# Substitutions in a minibinder against a death-on-curing family toxin

The surface covered by this binder was a mostly helical patch, mixing hydrophobic, polar and charged side chains, on a death-on-curing family toxin from a Chloroflexia type II toxin-antitoxin system. The 63-residue minibinder met it mainly through its third helix. All structures and outcomes here are model predictions, and experiments might show otherwise.

Target sequence: MVLAPADILLIHELLMTSFGGMRGITESGFGRLEGAAAAPSASAFGMEIFPSAREKAGALCYAIMKAHPFSDGNKRVALVALDMALDAAGLRLQASNHEAYSAIMALADGSMSREGLLDWLERHSTER

Starting binder, the first working design: MKEELIRLFFEVIKIFEKYAESREDREELARLYTMLEKADEDDLEEIQFELTIFGYRLLKRSQ

Co-folded model of the target and the binder:
Amino acid sequence: MVLAPADILLIHELLMTSFGGMRGITESGFGRLEGAAAAPSASAFGMEIFPSAREKAGALCYAIMKAHPFSDGNKRVALVALDMALDAAGLRLQASNHEAYSAIMALADGSMSREGLLDWLERHSTER
Amino acid sequence: MKEELIRLFFEVIKIFEKYAESREDREELARLYTMLEKADEDDLEEIQFELTIFGYRLLKRSQ
């Protein structure tokens, strides 16, 4: 697990209180958040589905975007979670805020797949 | 509501300008300022996102 559900809840609370947005998560939203937090650690037949740090960070971001766990701010939470996951693995996100917004919008409207996000990350992250 | 958000975002940009250390930061804030001057509702969502991430990155750099 790259970030625990509690970490993602903290990110959400800080973003809503600092930069605005409707606070809140439902009981079903929390269940979806738990699933999203677990996604990077998924395995099949004893093998990790997301073995690299970029794959894990992308899986987390994608899972938050798809699960839509919060009432508001899911896009911002997904990006901050992505950045924190990369940072924890010794990677630096190299994207302008507009480039990051464009990627998040492509995930939201379905034009970017999970594999597309990995490709984007390979182009927009470097080792420290 | 919309007017209140617009005023808030202009004030946030002014505050962030005081902390902008690079030409890239200042150019980004100038772009957001221009976008805010003629923003519709979709633009306000983008501006909110980009200002939020700008602020997050400033805090991260000060660590």
């Amino acid at each position: 697990m790259v970030l625990a559900p509690a970490d993602i809840l903290l990110i959400h609370e800080l973003l809503m209180t600092s930069f605005g947005g409707m606070r809140g998560i439902t009981e079903s939203g929390f269940g979806r958040l738990e699933g999203a937090a677990a996604a990077p650690s998924a395995s099949a037949f004893g093998m990790e589905i997301f073995p690299s740090a970029r794959e894990k960070a992308g899986a987390l971001c994608y899972a938050i975007m798809k699960a839509h766990p919060f009432s508001d701010g899911n896009k911002r939470v997904a990006l901050v979670a992505l950045d924190m996951a990369l940072d924890a693995a010794g990677l630096r996100l190299q994207a302008s805020n507009h480039e990051a917004y464009s990627a998040i919008m492509a995930l939201a409207d379905g034009s970017m797949s999970r594999e597309g996000l990995l490709d984007w990350l390979e182009r927009h992250s470097t080792e420290r | 509501m919309k007017e209140e958000l617009i005023r808030l975002f202009f004030e946030v940009i002014k505050i962030f300008e005081k902390y902008a250390e690079s030409r890239e930061d200042r150019e980004e804030l100038a772009r957001l300022y221009t976008m805010l001057e003629k923003a519709d509702e979709d633009d306000l969502e983008e501006i909110q996102f980009e200002l939020t991430i700008f602020g997050y990155r400033l805090l991260k750099r000060s660590q």

Trial 1. Met1Gly changed the binder's first residue, which had no lasting target contact, and Gln48Asn shortened a helix 3 side chain that hydrogen-bonded to the target's Phe19 backbone and leaned on Arg76. The predicted call was worse. Asn48 only grazed both partners, probably because its amide fell one methylene short.

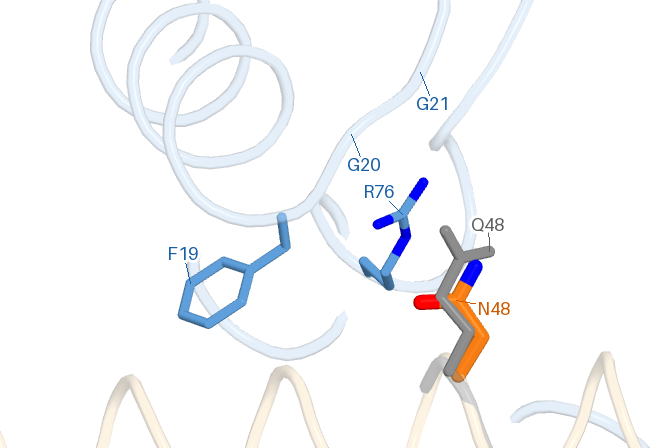
Gln48Asn, with the old side chain gray, the new one orange, and target Phe19, Gly20, Gly21 and Arg76 blue. In every panel, a dashed line is a polar contact in that particular model; the text counts only contacts that most of the models share.

Trial 2. Leu51Ile and Gly55Tyr altered helix 3 positions that just brushed target Phe19. Against the working design, the variant was predicted to bind far more weakly. It could not be placed reliably. A tyrosine ring may not have fitted where glycine sat, though the branching of isoleucine could also have mattered.

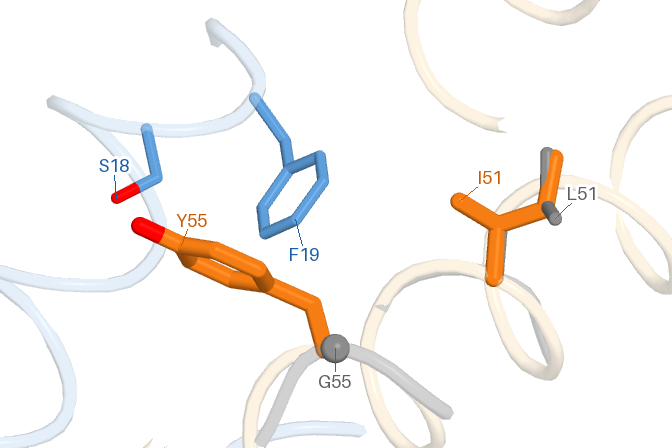
Gly55Tyr and Leu51Ile beside target Ser18 and Phe19.

Trial 3. Glu46Leu and Glu50Phe replaced helix 3 glutamates that both hydrogen-bonded to target His98, the former also resting against Tyr101 and the latter against Asn97. All told, the variant was expected to bind much more weakly. No dependable complex emerged, plausibly because hydrocarbon side chains could not supply those hydrogen bonds.

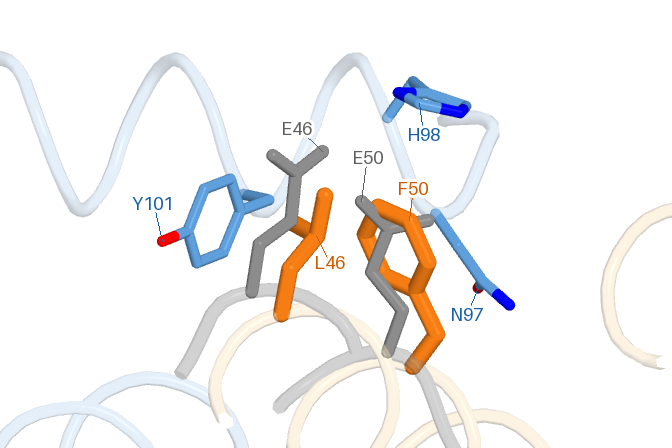
Glu50Phe and Glu46Leu with target Asn97, His98 and Tyr101.

Trial 4. Glu46Arg and Glu50Gln gave the same partners of target His98 a positive and a neutral side chain. Introduced into the working design, they produced a large loss in computed binding. The binder's position became uncertain. Polarity alone was apparently insufficient, and the histidine may have favored a nearby acid.

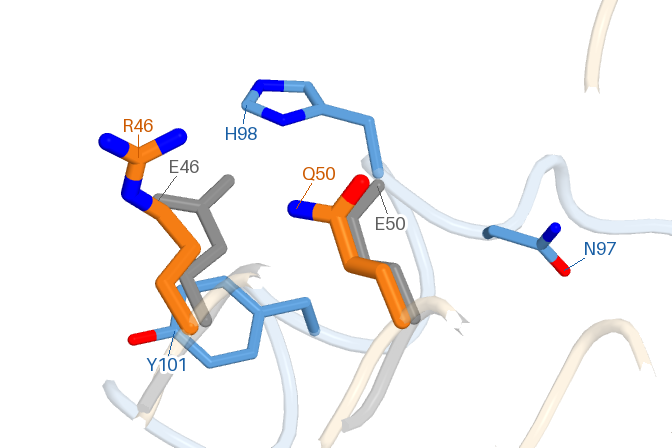
Glu50Gln and Glu46Arg with target Asn97, His98 and Tyr101.

Trial 5. Thr52Tyr and Tyr56His came next, both in helix 3. The threonine lay against target Leu15 and Phe19 and hydrogen-bonded to Arg76, while the tyrosine covered target Val80 and Met84 and hydrogen-bonded to Asp83. The modelled call was far worse. No trustworthy arrangement was found. A ring may have overfilled the threonine's space, or histidine may have fallen short of Asp83.

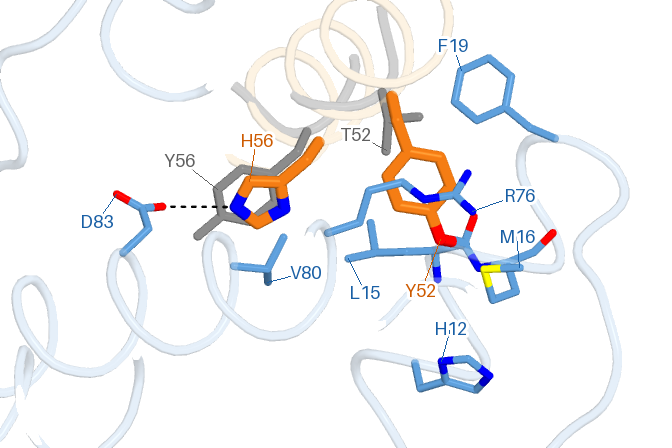
Thr52Tyr and Tyr56His among target Leu15, Phe19, Arg76, Val80 and Asp83.

Trial 6. Gly55Gln added a side chain near target Phe19, and Arg57Val removed a helix 3 arginine that hydrogen-bonded to the target's Asn97 and Ala95 backbone. Compared with the working design, predicted binding was far weaker. The complex was left unresolved. Valine cannot make those bonds and suits helices poorly, but crowding at position 55 was also possible.

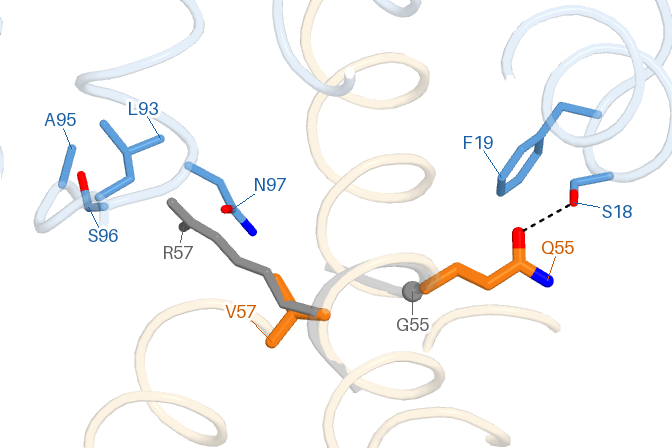
Arg57Val and Gly55Gln with target Phe19, Ala95 and Asn97.

Trial 7. Phe49Arg accompanied Arg57Val. Binder Phe49, in helix 3, nestled among target Lys75, Arg76, Leu79, Ala100, Tyr101 and Ile104. Overall, the variant was predicted to bind much more weakly. It had no reliable placement. Besides sacrificing the Arg57 bonds, it brought positive charge to a hydrophobic pocket with a positive rim, a likely mismatch.

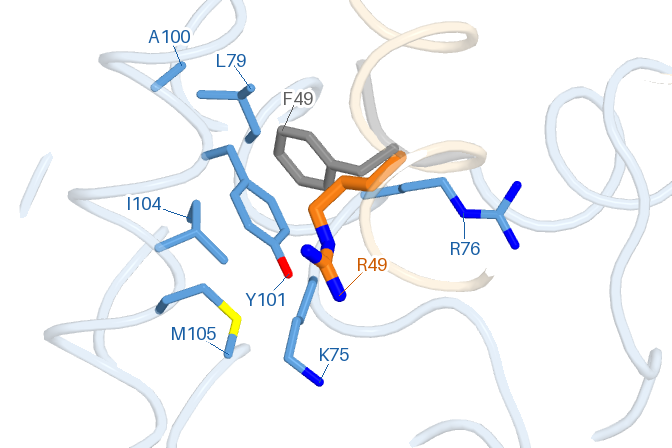
Phe49Arg laid onto the earlier design's pose, among target Lys75, Arg76, Leu79, Tyr101 and Ile104.

Trial 8. Phe16Trp enlarged a helix 1 ring resting on target Phe19, and Arg31Lys changed a helix 2 residue that skimmed target His98. In the working design, they produced a predicted loss in binding. Trp16 still met Phe19, whereas Lys31 had no persistent contact. These small differences did not clearly explain the result.

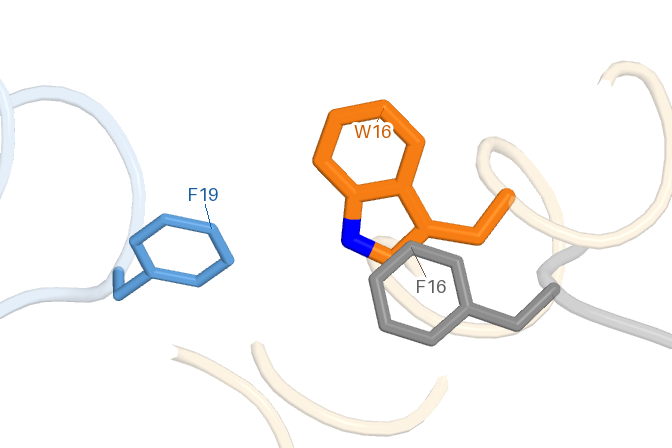
Phe16Trp beside target Phe19.

Trial 9. Glu45Lys reversed a helix 3 charge paired with target Lys75, and Tyr56Arg replaced the ring over target Val80, Asp83 and Met84. The computed call was far worse. The binding geometry was uncertain. Repulsion between the lysines and loss of aromatic packing were both plausible causes.

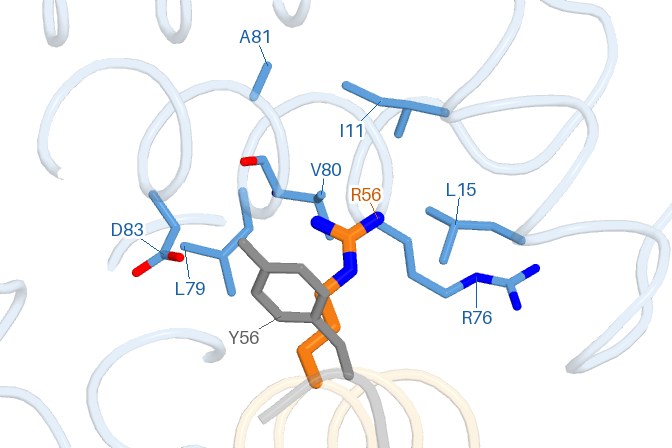
Tyr56Arg laid onto the earlier design's pose, near target Leu79, Val80 and Asp83.

Trial 10. Glu28Gly removed a helix 2 side chain hydrogen-bonded to target Asn97, and Glu50Arg replaced an acid touching target Asn97 and His98. Relative to the working design, the variant was expected to bind far more weakly. No credible complex formed in the model. Both polar contacts were probably disrupted, and glycine may have loosened helix 2.

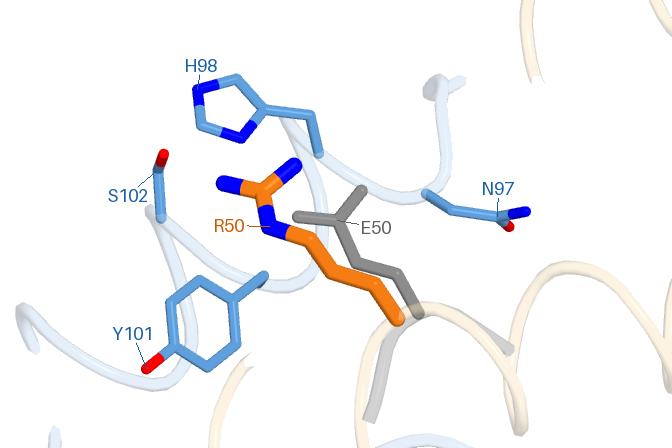
Glu50Arg laid onto the earlier design's pose, near target Asn97, His98 and Tyr101.

Trial 11. Phe49Trp enlarged the ring in the target's Leu79 and Ile104 pocket, and Lys60Leu removed a helix 3 lysine salt-bridged to target Asp83 and Asp87. Altogether, modelled binding was much weaker. The binder could not be positioned with confidence. Tryptophan may have been too bulky, and leucine offered the aspartates no countercharge.

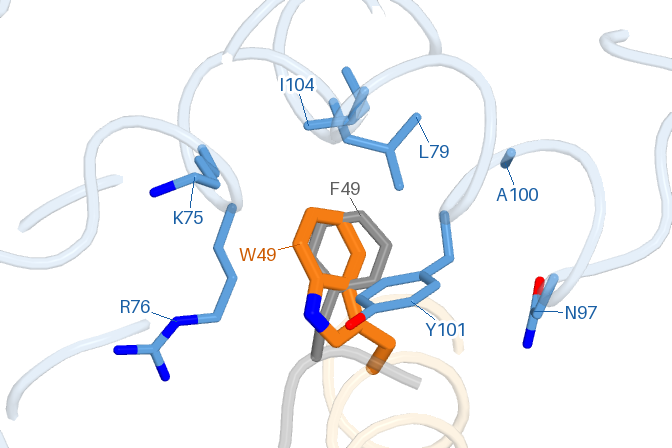
Phe49Trp among target Lys75, Arg76, Leu79, Tyr101 and Ile104.

Trial 12. Glu46Gln neutralized the acid touching target His98 and Tyr101, and Phe49Ile shrank the pocket residue. Introduced together, they produced a predicted gain in binding, and both were carried into the working design. Gln46 kept the glutamate's contacts, suggesting that an amide sufficed. Ile49 reached only target Lys75, Arg76 and Tyr101, and binder Thr52 and Tyr56 lost their hydrogen bonds. Perhaps in compensation, binder Leu51 settled against target Phe19, Arg57 formed a salt bridge with target Asp83, and Lys60 pressed against target Asp87. Neither substitution could be credited alone.

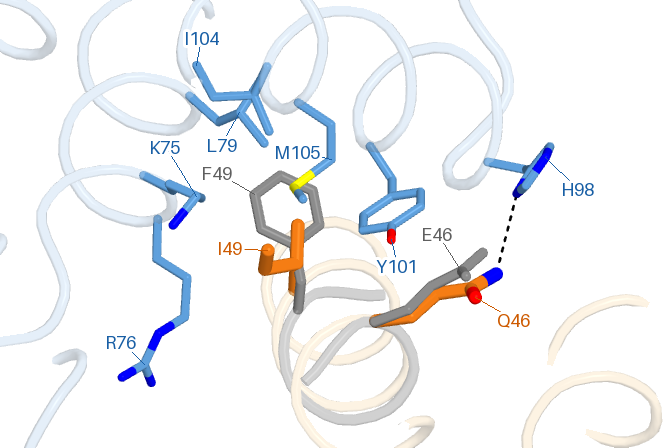
Phe49Ile and Glu46Gln with target Lys75, Arg76, His98 and Tyr101.

Trial 13. Ile49Phe restored the ring beside target Lys75, Arg76 and Tyr101, and Arg57Lys replaced the arginine linking target Asp83, Ala95 and Asn97. Against the new working design, predicted binding was weaker. Phe49 refilled the pocket, and the hydrogen bonds of binder Thr52 and Tyr56 returned. Lys57 kept its hydrogen bonds but lacked the salt bridge, while binder Leu8, Val12 and Leu51 lost their packing against target Phe19. Those losses may have outweighed the gains.

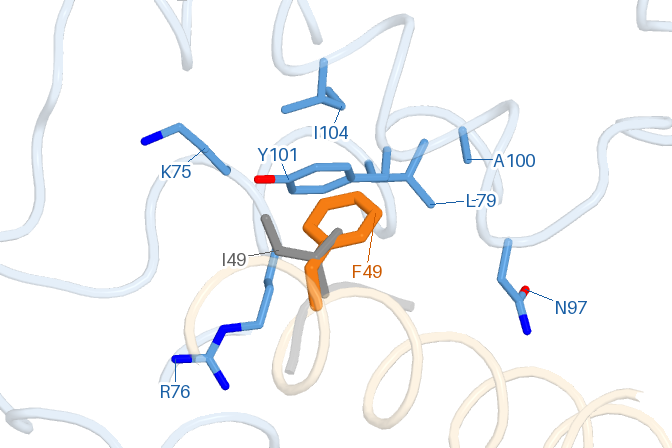
Ile49Phe among target Lys75, Arg76, Leu79, Ala100, Tyr101 and Ile104.

Trial 14. Glu50Asp shortened the acid touching target Asn97, His98 and Tyr101, and Ile53Pro replaced a residue lying against target Leu79. In sum, the variant was predicted to bind far more weakly. It found no convincing position. Proline, lacking a backbone amide hydrogen, probably disrupted helix 3, and aspartate may have lacked reach.

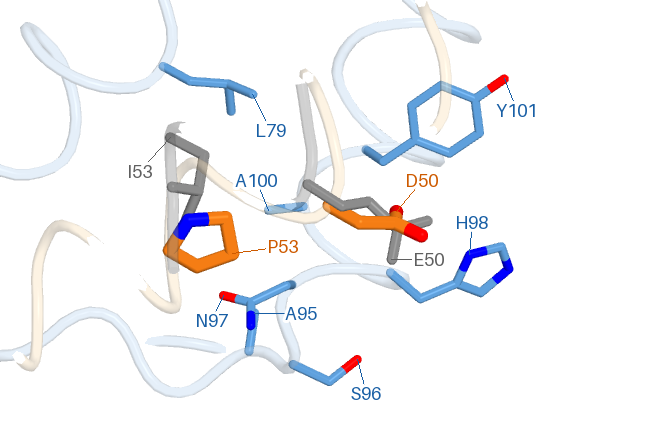
Glu50Asp and Ile53Pro laid onto the earlier design's pose, near target Leu79, Asn97, His98 and Tyr101.

Trial 15. Glu50Gln neutralized the acid bonded to target His98, and Arg57Lys again changed the partner of target Asp83, Ala95 and Asn97. Placed in the working design, they produced a large computed loss in binding. No reliable interface remained. Since Lys57 had allowed a defined complex in trial 13, suspicion fell on the lost charge at position 50, although position 49 also differed between those variants.

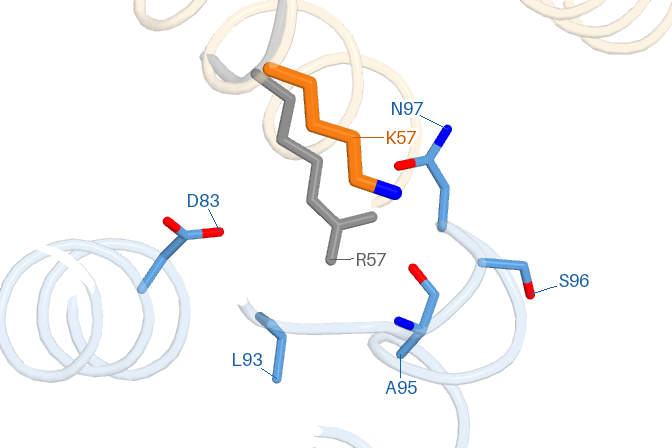
Arg57Lys laid onto the earlier design's pose, near target Asp83, Ala95 and Asn97.

Trial 16. Gln46Ile replaced the amide touching target His98 and Tyr101, and Gly55Phe added a ring near target Phe19. The predicted call was far worse. The binder's placement was doubtful. Isoleucine could not keep the hydrogen bond, and bulk at position 55 may again have caused crowding.

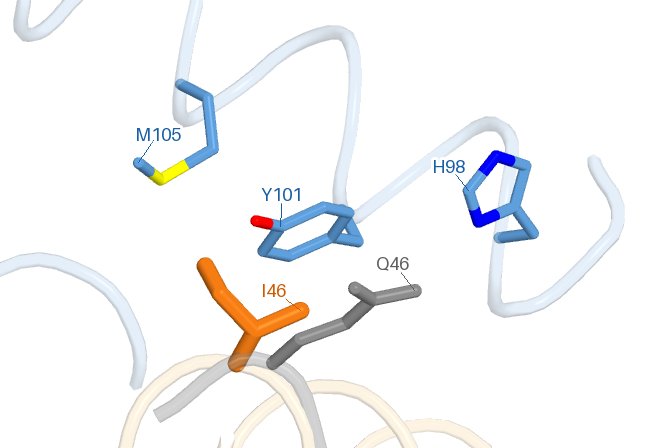
Gln46Ile laid onto the earlier design's pose, near target His98, Tyr101 and Met105.

Trial 17. Phe16Leu trimmed the helix 1 residue resting on target Phe19, and Ile49Phe enlarged the one touching target Lys75, Arg76 and Tyr101. Against the working design, the variant was predicted to bind far more tightly, and both substitutions were kept. Phe49 again reached target Leu79, Ala100 and Ile104, and binder Thr52 and Tyr56 regained their hydrogen bonds. Leu16 had no lasting target contact, binder Leu8 and Leu51 lost their packing against target Phe19, and Tyr56 left target Met84. The fuller pocket probably helped, but trial 13 had it too, so keeping Arg57 or introducing Leu16 presumably mattered. Contacts alone did not explain the size of the gain.

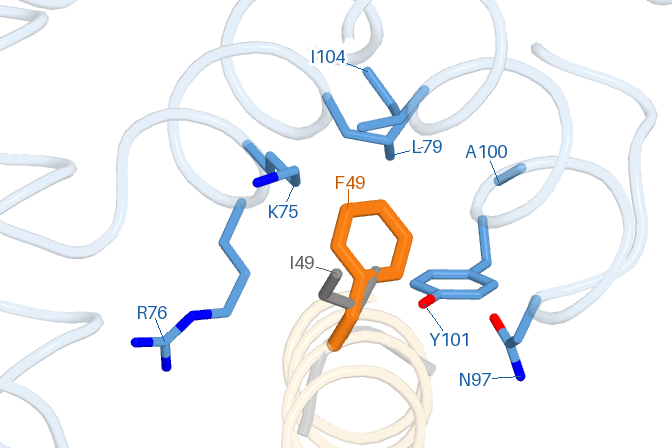
Ile49Phe with target Lys75, Arg76, Leu79, Ala100, Tyr101 and Ile104.

The trial 17 variant was the best overall, with a confidently modelled interface and far better predicted binding than the start. Because position 49 had returned to phenylalanine, its only net substitutions were Phe16Leu and Glu46Gln.

Final design: MKEELIRLFFEVIKILEKYAESREDREELARLYTMLEKADEDDLEQIQFELTIFGYRLLKRSQ

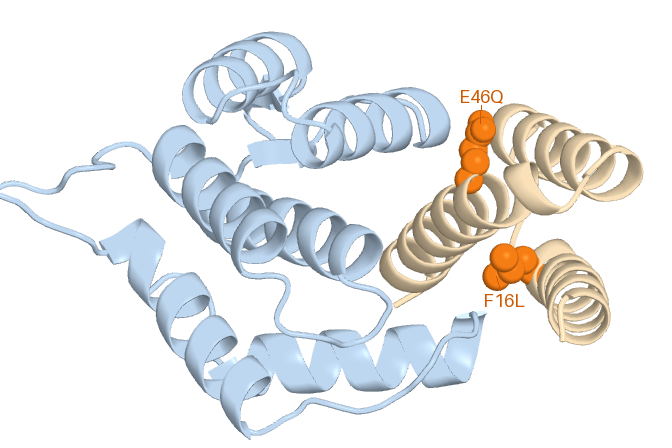
The whole final complex, with the target pale blue, the binder pale orange, and the Phe16Leu and Glu46Gln side chains as orange spheres.

For this target, the predictions favored an unbroken helix 3 with a closely fitted, largely hydrophobic center. Binder Phe49 filled the pocket around target Leu79 and Ile104, although isoleucine was also accommodated. Beside it, Ile53 covered target Leu79, while the small hydroxyl-bearing Thr52 and the aromatic Tyr56 combined packing with hydrogen bonds to target Arg76 and Asp83, respectively.

Around that center, the predictions favored polar side chains of matching charge and reach: acids at binder positions 45 and 50 for target Lys75 and His98, glutamine at 46 beside target Tyr101, glutamine at 48 for the target's Phe19 and Gly20 backbone, Glu28 and Arg57 for target Asn97, and Lys60 for target Asp83 and Asp87. In helix 1, the best combination had leucine at 16 and Val12 against target Phe19.

The predictions disfavored variants with bulk at binder position 52 or 55, arginine or tryptophan at 49, hydrophobic residues at 46, reversed charges, proline in helix 3, or any tested replacement of Glu50. Since substitutions always came in pairs, these single-position preferences remained inferences.